Target, solanesyl diphosphate synthase from Oscillatoriales: MSAELAEDLYKYGRNIGLAFQIVDDILDFTGSTESLGKPAASDLKSGNLTAPTLFALAEKPFLETLIDREFAQDGDLEQAIALIQESSGIEKSRELAIHHAQVAVEHIKQLPPSESRQALVELGDYVVSRIY

Starting nanobody, numbered sequentially along the chain: QVQLQESGGGLVQPGGSLRLSCAASGTTSGLNNMGWYRQAPGKERELVASIILGEVLTYAESVEGRFTISRDNVKNTLYLQMNSLKPEDTAMYYCRDFRSKSWGQGTQVTVSS

Predicted starting complex, target first:
């Protein structure tokens, strides 16, 4: 296997992994089929700042106040979720996940055609299908 | 434990430039989720620039086009290039690691004639 093809495989794995992580971050805020479309916000509750929240911080200054006080006042978590949903944070996260899935697929397409390559291409489509 | 140390602040005239550095030590994940904040006297701390997932750069509207966030993973250092500085950019500047929730001690930037 050439050094270029080995690098393409590495880049596929890195990019598809990022896409999966970002999709999981989005689903924590928007809900999944398993949660009947209801957000769990478990990352936010635990103080883990994930992509939707990080994007939202640039648009919603009051979100920093809520995070800094660890949601200590009644309604703080609900207000933070609302600010994130009102921002472009989830949409920007969706765009980033799609971008990484596309970059991954571009790298795997440098490999010779095979059933394995096709499966890896289809995984790219699957990973982003979870956020529609 | 992540430790962050800012440097590069100082006194500069309006229109001038400064480059801030934030040296990181301890366990970090390659400076992939980092931010620069500032706090002016009597004001709340505000996010002015960030790196998200090592890929996406964000800027507050008040600094977009003038400030550039970057990193050097070999030196484990985060940078903020500040051009076209204005008096309203006067503040204590802090770097933050979003994953470890660590803050630096801050570096003062003063823009005045």
């Amino acid at each position: 296997m050439s050094a270029e093809l080995a690098e393409d495989l590495y880049k596929y794995g890195r990019n598809i992994g990022l896409a999966f992580q970002i999709v999981d971050d989005i689903l924590d805020f928007t809900g999944s089929t398993e949660s009947l479309g209801k957000p769990a916000a478990s990352d936010l509750k635990s103080g883990n700042l994930t992509a939707p929240t990080l994007f939202a911080l640039a648009e919603k200054p009051f979100l920093e106040t809520l995070i800094d006080r660890e949601f200590a006042q009644d309604g703080d978590l609900e207000q933070a979720i609302a600010l994130i949903q009102e921002s472009s944070g989830i949409e920007k996260s969706r765009e980033l996940a799609i971008h990484h899935a596309q970059v991954a697929v571009e790298h795997i397409k440098q490999l010779p055609p095979s059933e394995s390559r096709q499966a890896l291409v289809e995984l790219g489509d699957y990973v982003v299908s979870r956020i529609y | 434990q992540v430790q962050l140390q800012e440097s590069g602040g100082g006194l500069v005239q309006p229109g001038g430039s400064l480059r801030l550095s934030c040296a990181a030590s301890g366990t970090t994940s390659g400076l992939n989720n980092m931010g620069w904040y500032r706090q002016a006297p009597g004001k709340e701390r505000e996010l002015v620039a960030s790196i998200i997932l090592g890929e996406v750069l964000t800027y507050a509207e008040s600094v977009e086009g003038r400030f550039t966030i970057s990193r050097d993973n070999v030196k484990n250092t985060l940078y903020l290039q500040m051009n076209s500085l204005k008096p309203e950019d006067t503040a204590m500047y802090y770097c933050r690691d979003f994953r470890s929730k660590s803050w630096g001690q801050g570096t003062q930037v003063t823009v005045s004639s």

All structures and effects on binding described here come from computation, and none has been measured.

## Round 1

Problem: How does N33Y/F98L/R99I, spanning CDR1 and CDR3, affect the starting nanobody?

Solution: It is predicted to bind far more weakly. Originally, binder Asn33 and Phe98 rest against target Leu54, while binder Arg99 grazes target Leu49. The variant has no reliable pose, and no single mutation can be blamed. The starting design remains the current lead.

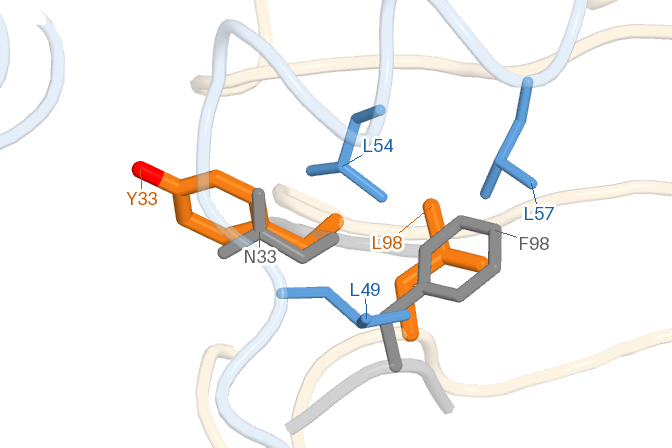
F98L and N33Y near target Leu49, Leu54 and Leu57, with old side chains gray, new ones orange and target residues blue. Dashes in these pictures mark polar contacts in a single prediction; the text goes by what most predictions agree on, which may be fewer bonds.

## Round 2

Problem: What happens with K101G in CDR3?

Solution: Predicted binding is reduced, so lysine stays. Binder Lys101 touches target Gly47 and hydrogen-bonds to its backbone. Glycine has no side chain to do this and may loosen the loop, which could explain why the variant's placement is uncertain.

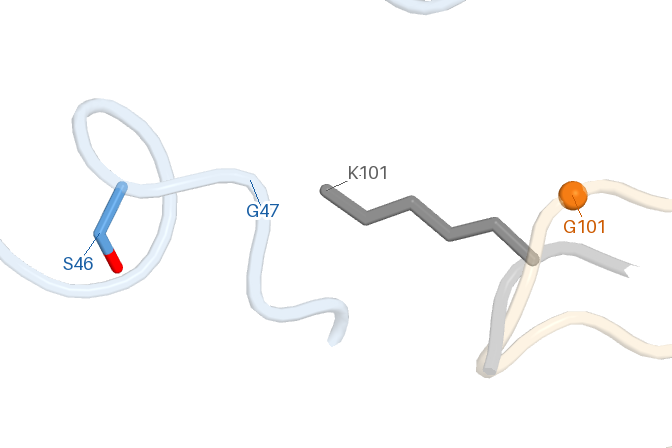
K101G beside target Ser46 and Gly47.

## Round 3

Problem: What does L53I/E55Q/R99F do across CDR2 and CDR3?

Solution: The set is expected to hurt and is dropped. In the current lead, binder Leu53 meets target Ile22, and binder Glu55 forms a salt bridge with target Arg14. Neutral glutamine cannot keep that charge pairing, but with simultaneous mutations and no dependable pose, the cause stays open.

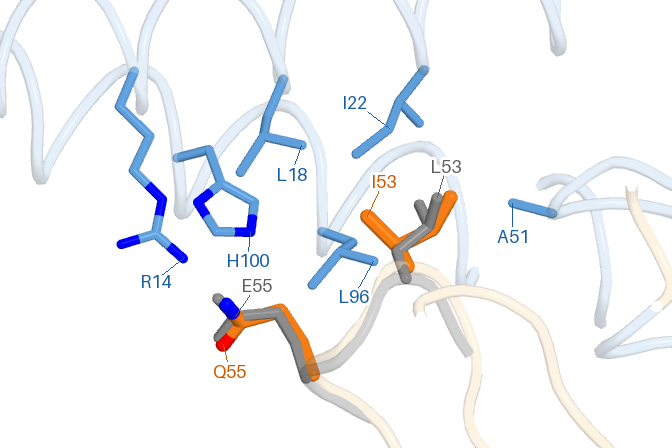
L53I and E55Q with target Arg14, Ile22, Ala51 and His100.

## Round 4

Problem: How does L53I/F98W/R99F compare with the current lead?

Solution: It is predicted to bind much more tightly and becomes the current lead. Binder residue 53 leaves target Ile22 for Ala51 and Leu96. The binder's broader Trp98 ring covers target Leu57 as well as Leu54, while its Phe99 finds no steady partner. Elsewhere, binder Leu47 gains target Ala58, and binder Arg96 adds a salt bridge to target Asp68. Better burial of nonpolar surface may account for the gain, though no mutation is isolated.

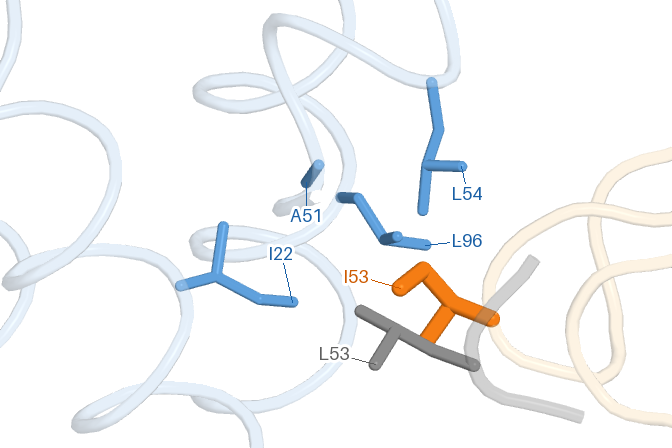
L53I among target Ile22, Ala51, Leu54 and Leu96.

## Round 5

Problem: What follows from I52R in CDR2?

Solution: Affinity is expected to fall sharply, and isoleucine is kept. Binder Ile52 sits against target Leu54 and Phe55. Arginine yields no convincing pose, probably because a long, charged side chain suits this nonpolar patch poorly.

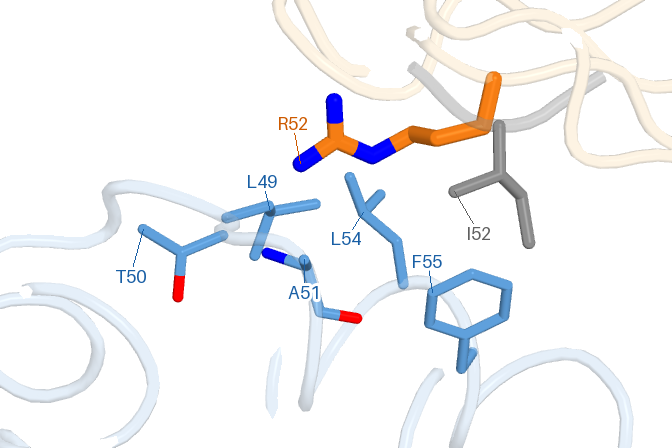
I52R overlaid on the current lead's pose, near target Ala51, Leu54 and Phe55.

## Round 6

Problem: How does the nanobody fare with N33D/R96Q/K101S?

Solution: The combination is predicted to be very damaging and is discarded. In the current lead, binder Asn33 touches target Leu54, and binder Lys101 brushes target Ile67. Binder Arg96 pairs with target Glu64 and Asp68, salt bridges that glutamine cannot form. Their loss is a plausible cause, but the variant cannot be placed reliably.

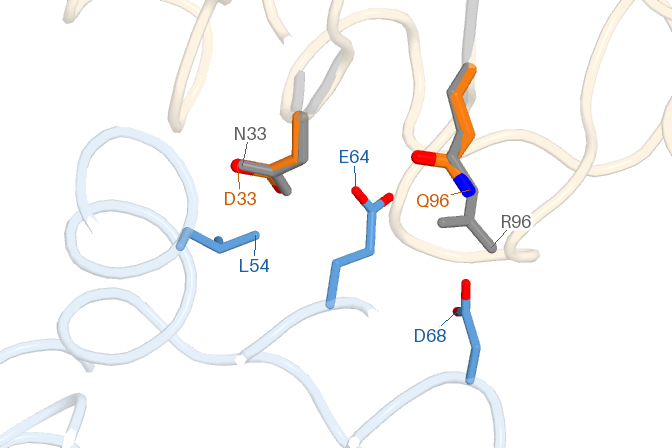
R96Q and N33D overlaid on the current lead's pose, with target Leu54, Glu64 and Asp68.

## Round 7

Problem: What is the effect of V56L in CDR2?

Solution: Predicted binding is greatly reduced, so valine stays. Binder Val56 contacts target Phe55 and Leu96, whereas leucine keeps only Phe55. Neighbouring binder Glu55 also loses the hydrogen bond it makes to target His100 in the current lead. The longer side chain may nudge the loop out of position.

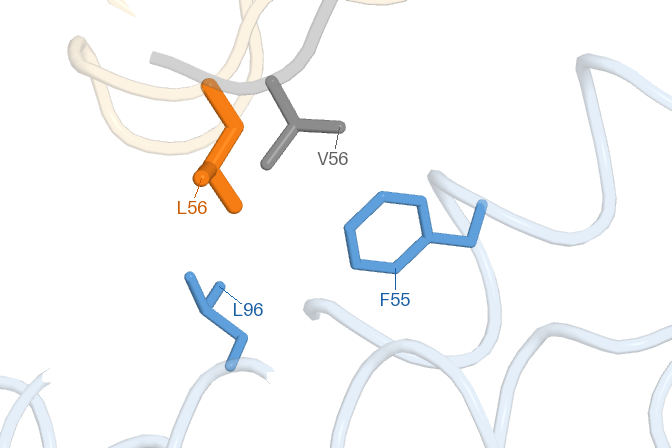
V56L beside target Phe55 and Leu96.

## Round 8

Problem: What does N33D do alone in CDR1?

Solution: It is expected to enhance affinity and joins the current lead. Binder residue 33 touches target Leu54 both before and after gaining a negative charge, so the contacts do not explain the improvement. The result suggests that the loss in Round 6 involves R96Q, K101S or both.

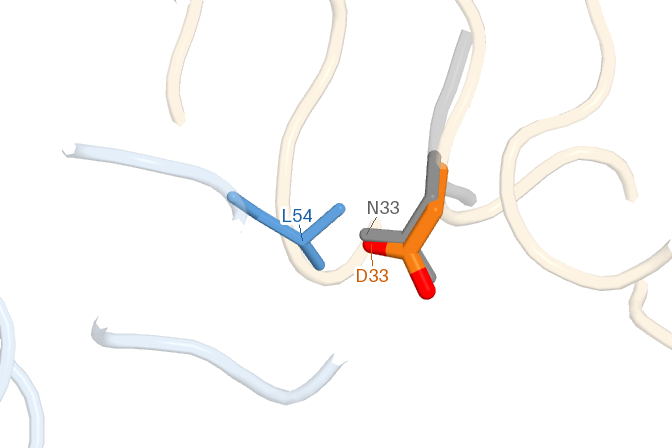
N33D next to target Leu54.

## Round 9

Problem: How does E55L in CDR2 change predicted binding?

Solution: The variant is predicted to bind much more weakly and is set aside. Binder Glu55 hydrogen-bonds to target His100, but leucine can only lean against that ring. Binder Ile53 picks up target Ile22, which apparently does not compensate for the missing polar interaction.

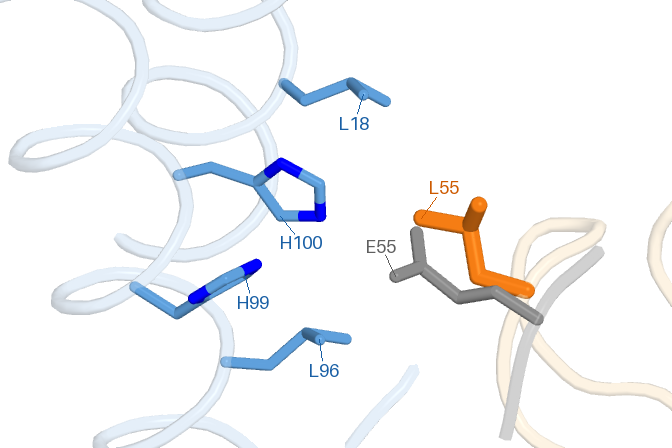
E55L near target Leu96, His99 and His100.

## Round 10

Problem: What results from I52Y/I53Y/R96W in CDR2 and CDR3?

Solution: These mutations are expected to hurt badly and are not kept. They replace binder Ile52 on target Leu54 and Phe55, binder Ile53 on target Ala51 and Leu96, and the salt-bridging binder Arg96. No trustworthy pose emerges. Crowding by the rings and loss of charge could both contribute.

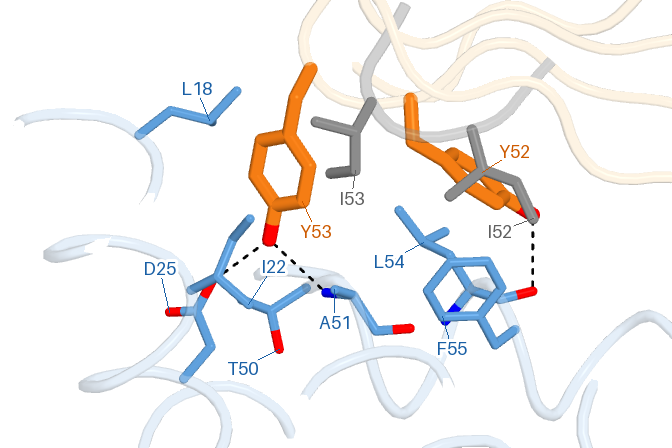
I53Y and I52Y among target Ile22, Ala51, Leu54 and Phe55.

## Round 11

Problem: What does E55Q do on its own?

Solution: It is expected to reduce affinity, so glutamate remains. Binder Gln55 preserves the hydrogen bond to target His100, while binder Leu47 and Ile53 gain target Leu57 and Ile22, respectively. Since glutamine resembles glutamate in size but is neutral, the negative charge itself seems to matter.

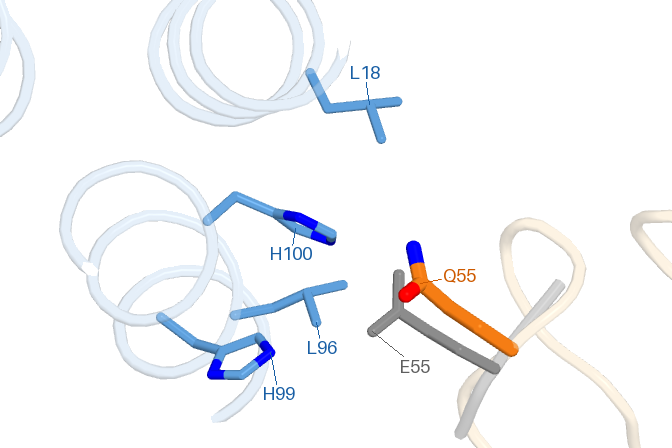
E55Q near target Leu96, His99 and His100.

## Round 12

Problem: How does V56L behave now that the binder carries Asp33?

Solution: It is again predicted to be strongly damaging and is rejected. Leucine keeps valine's contacts with target Phe55 and Leu96, but the pose shifts. Binder Glu55 trades its hydrogen bond to target His100 for a salt bridge to Arg14, and binder Ile53 loses target Leu96. Binder Leu47 and Thr58 gain target Leu57 and Phe55, respectively. Both V56L variants lose the His100 bond, suggesting that the extra bulk unsettles CDR2.

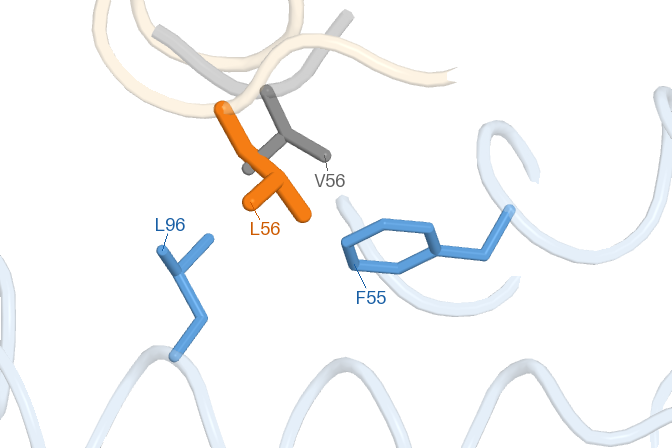
V56L with target Phe55 and Leu96.

## Round 13

Problem: What happens with D33M in CDR1?

Solution: Predicted binding drops steeply, and aspartate is retained. Binder Asp33 touches target Leu54, which might seem a natural partner for methionine, yet the variant has no dependable pose. The site may favor a short, polar side chain.

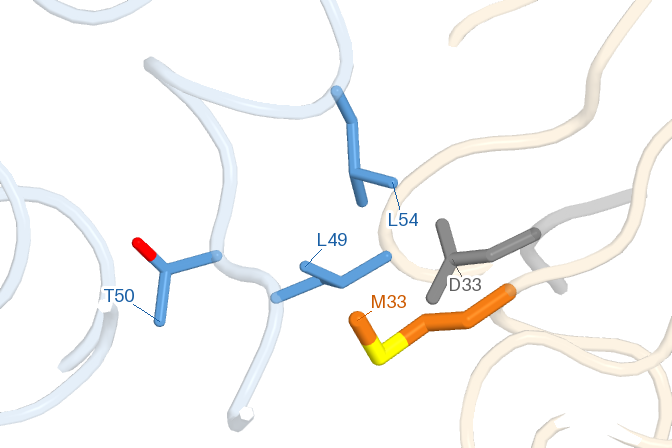
D33M beside target Leu49, Thr50 and Leu54.

## Round 14

Problem: How does D33S/I52V/R96Q, touching every CDR, compare with the current lead?

Solution: It is predicted to bind far more weakly and goes no further. Binder Asp33 and Ile52, both on target Leu54, become smaller, and binder residue 96 loses the charge that pairs with target Glu64 and Asp68. The pose is uncertain, and these effects cannot be separated.

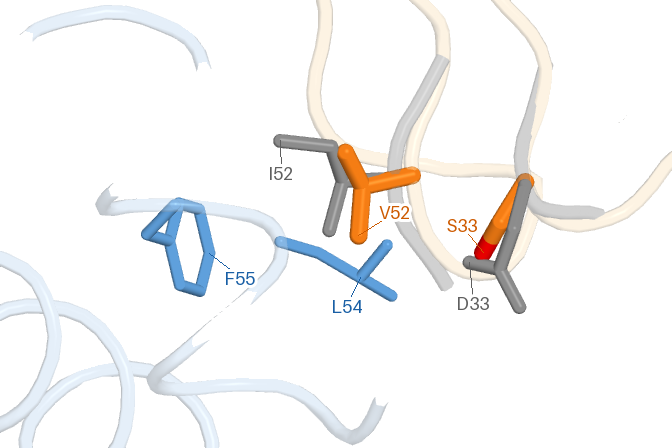
I52V and D33S overlaid on the current lead's pose, near target Leu54 and Phe55.

## Round 15

Problem: What does E55P/V56P/K101L do in CDR2 and CDR3?

Solution: A large loss of affinity is expected, so the current lead stands. There, binder Glu55 bonds to target His100, binder Val56 meets target Phe55 and Leu96, and binder Lys101 touches target Leu49 and bonds to the Gly47 backbone. The new side chains cannot hydrogen-bond, and adjacent prolines may distort CDR2, though no reliable pose confirms this.

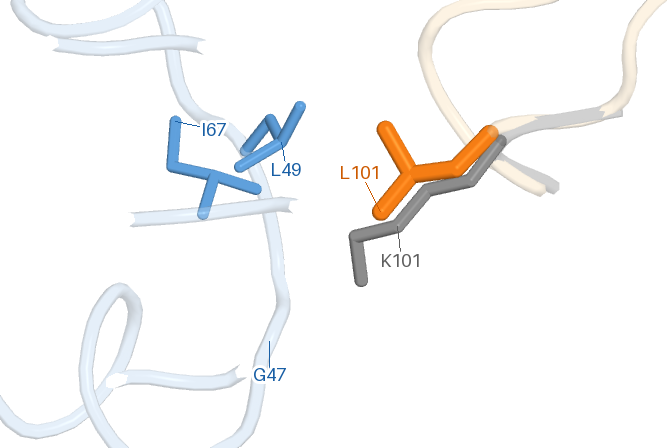
K101L overlaid on the current lead's pose, with target Gly47, Leu49 and Ile67.

## Round 16

Problem: How does E55Y in CDR2 fare?

Solution: It is expected to hurt considerably and is not adopted. Binder Tyr55 keeps the hydrogen bond to target His100 and also presses against it. However, binder Ile53 loses target Leu96, and binder Lys101 loses its bond to target Gly47. As with leucine and glutamine, the missing charge may be costly, here perhaps compounded by bulk.

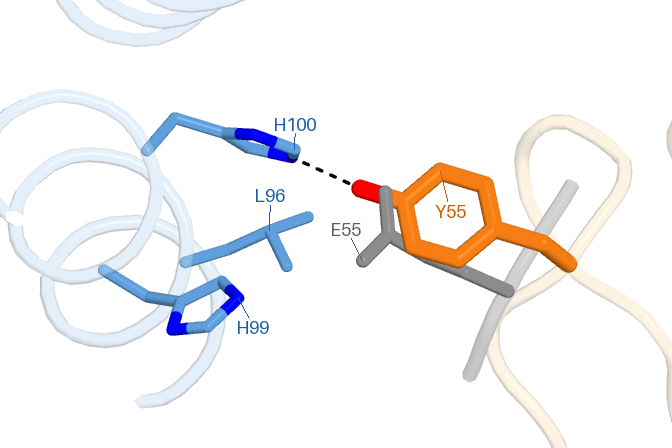
E55Y near target Leu96, His99 and His100.

## Round 17

Problem: What is the effect of F99L in CDR3?

Solution: It is predicted to be advantageous and enters the current lead. Binder Phe99 has no steady contact, whereas the smaller leucine settles against target Leu49. Binder Lys101 exchanges its bond to target Gly47 for a hydrogen bond to the Ile67 backbone and a salt bridge with Glu70. Both the nonpolar fit and the new charge pair may contribute.

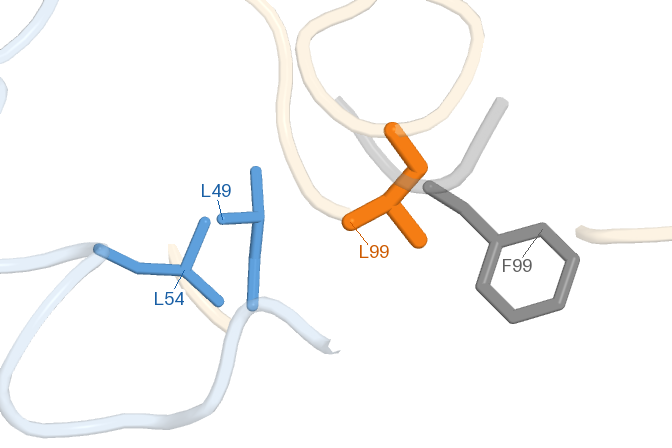
F99L beside target Leu49 and Leu54.

## What the predictions favor

The best design carries N33D/L53I/F98W/R99L relative to the start. It is predicted to bind much more tightly, with a confidently modelled interface.

Final sequence: QVQLQESGGGLVQPGGSLRLSCAASGTTSGLNDMGWYRQAPGKERELVASIIIGEVLTYAESVEGRFTISRDNVKNTLYLQMNSLKPEDTAMYYCRDWLSKSWGQGTQVTVSS

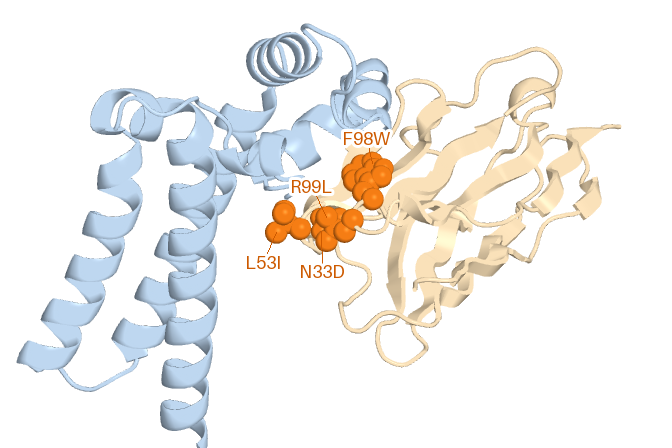
The final complex, with the target pale blue, the binder pale orange and side chains that differ from the start as orange spheres.

The predictions favor closely fitted nonpolar side chains over the target's helical patch of Ala51, Leu54, Phe55, Leu57 and Leu96. The binder covers it with Ile52, Ile53, a compact Val56 and the broad ring of Trp98, although Ile53 and Trp98 enter together and cannot be credited separately. Nearby, binder Leu99 meets target Leu49, binder Leu47 and Thr58 meet target Ala58, and aspartate is the preferred residue among those tried at binder position 33.

Around this patch, the models favor matched charges and hydrogen bonds. Binder Arg96 pairs with target Glu64 and Asp68, binder Lys101 with target Glu70, and binder Glu55 bonds to target His100. The framework's Tyr37, never mutated here, also hydrogen-bonds to target Glu64.

On the binder, the predictions argue against arginine at 52, leucine at 56, methionine at 33, glycine at 101 and neutral residues at 55. Replacing Arg96 also looks unfavorable, though that evidence comes only from combined mutations.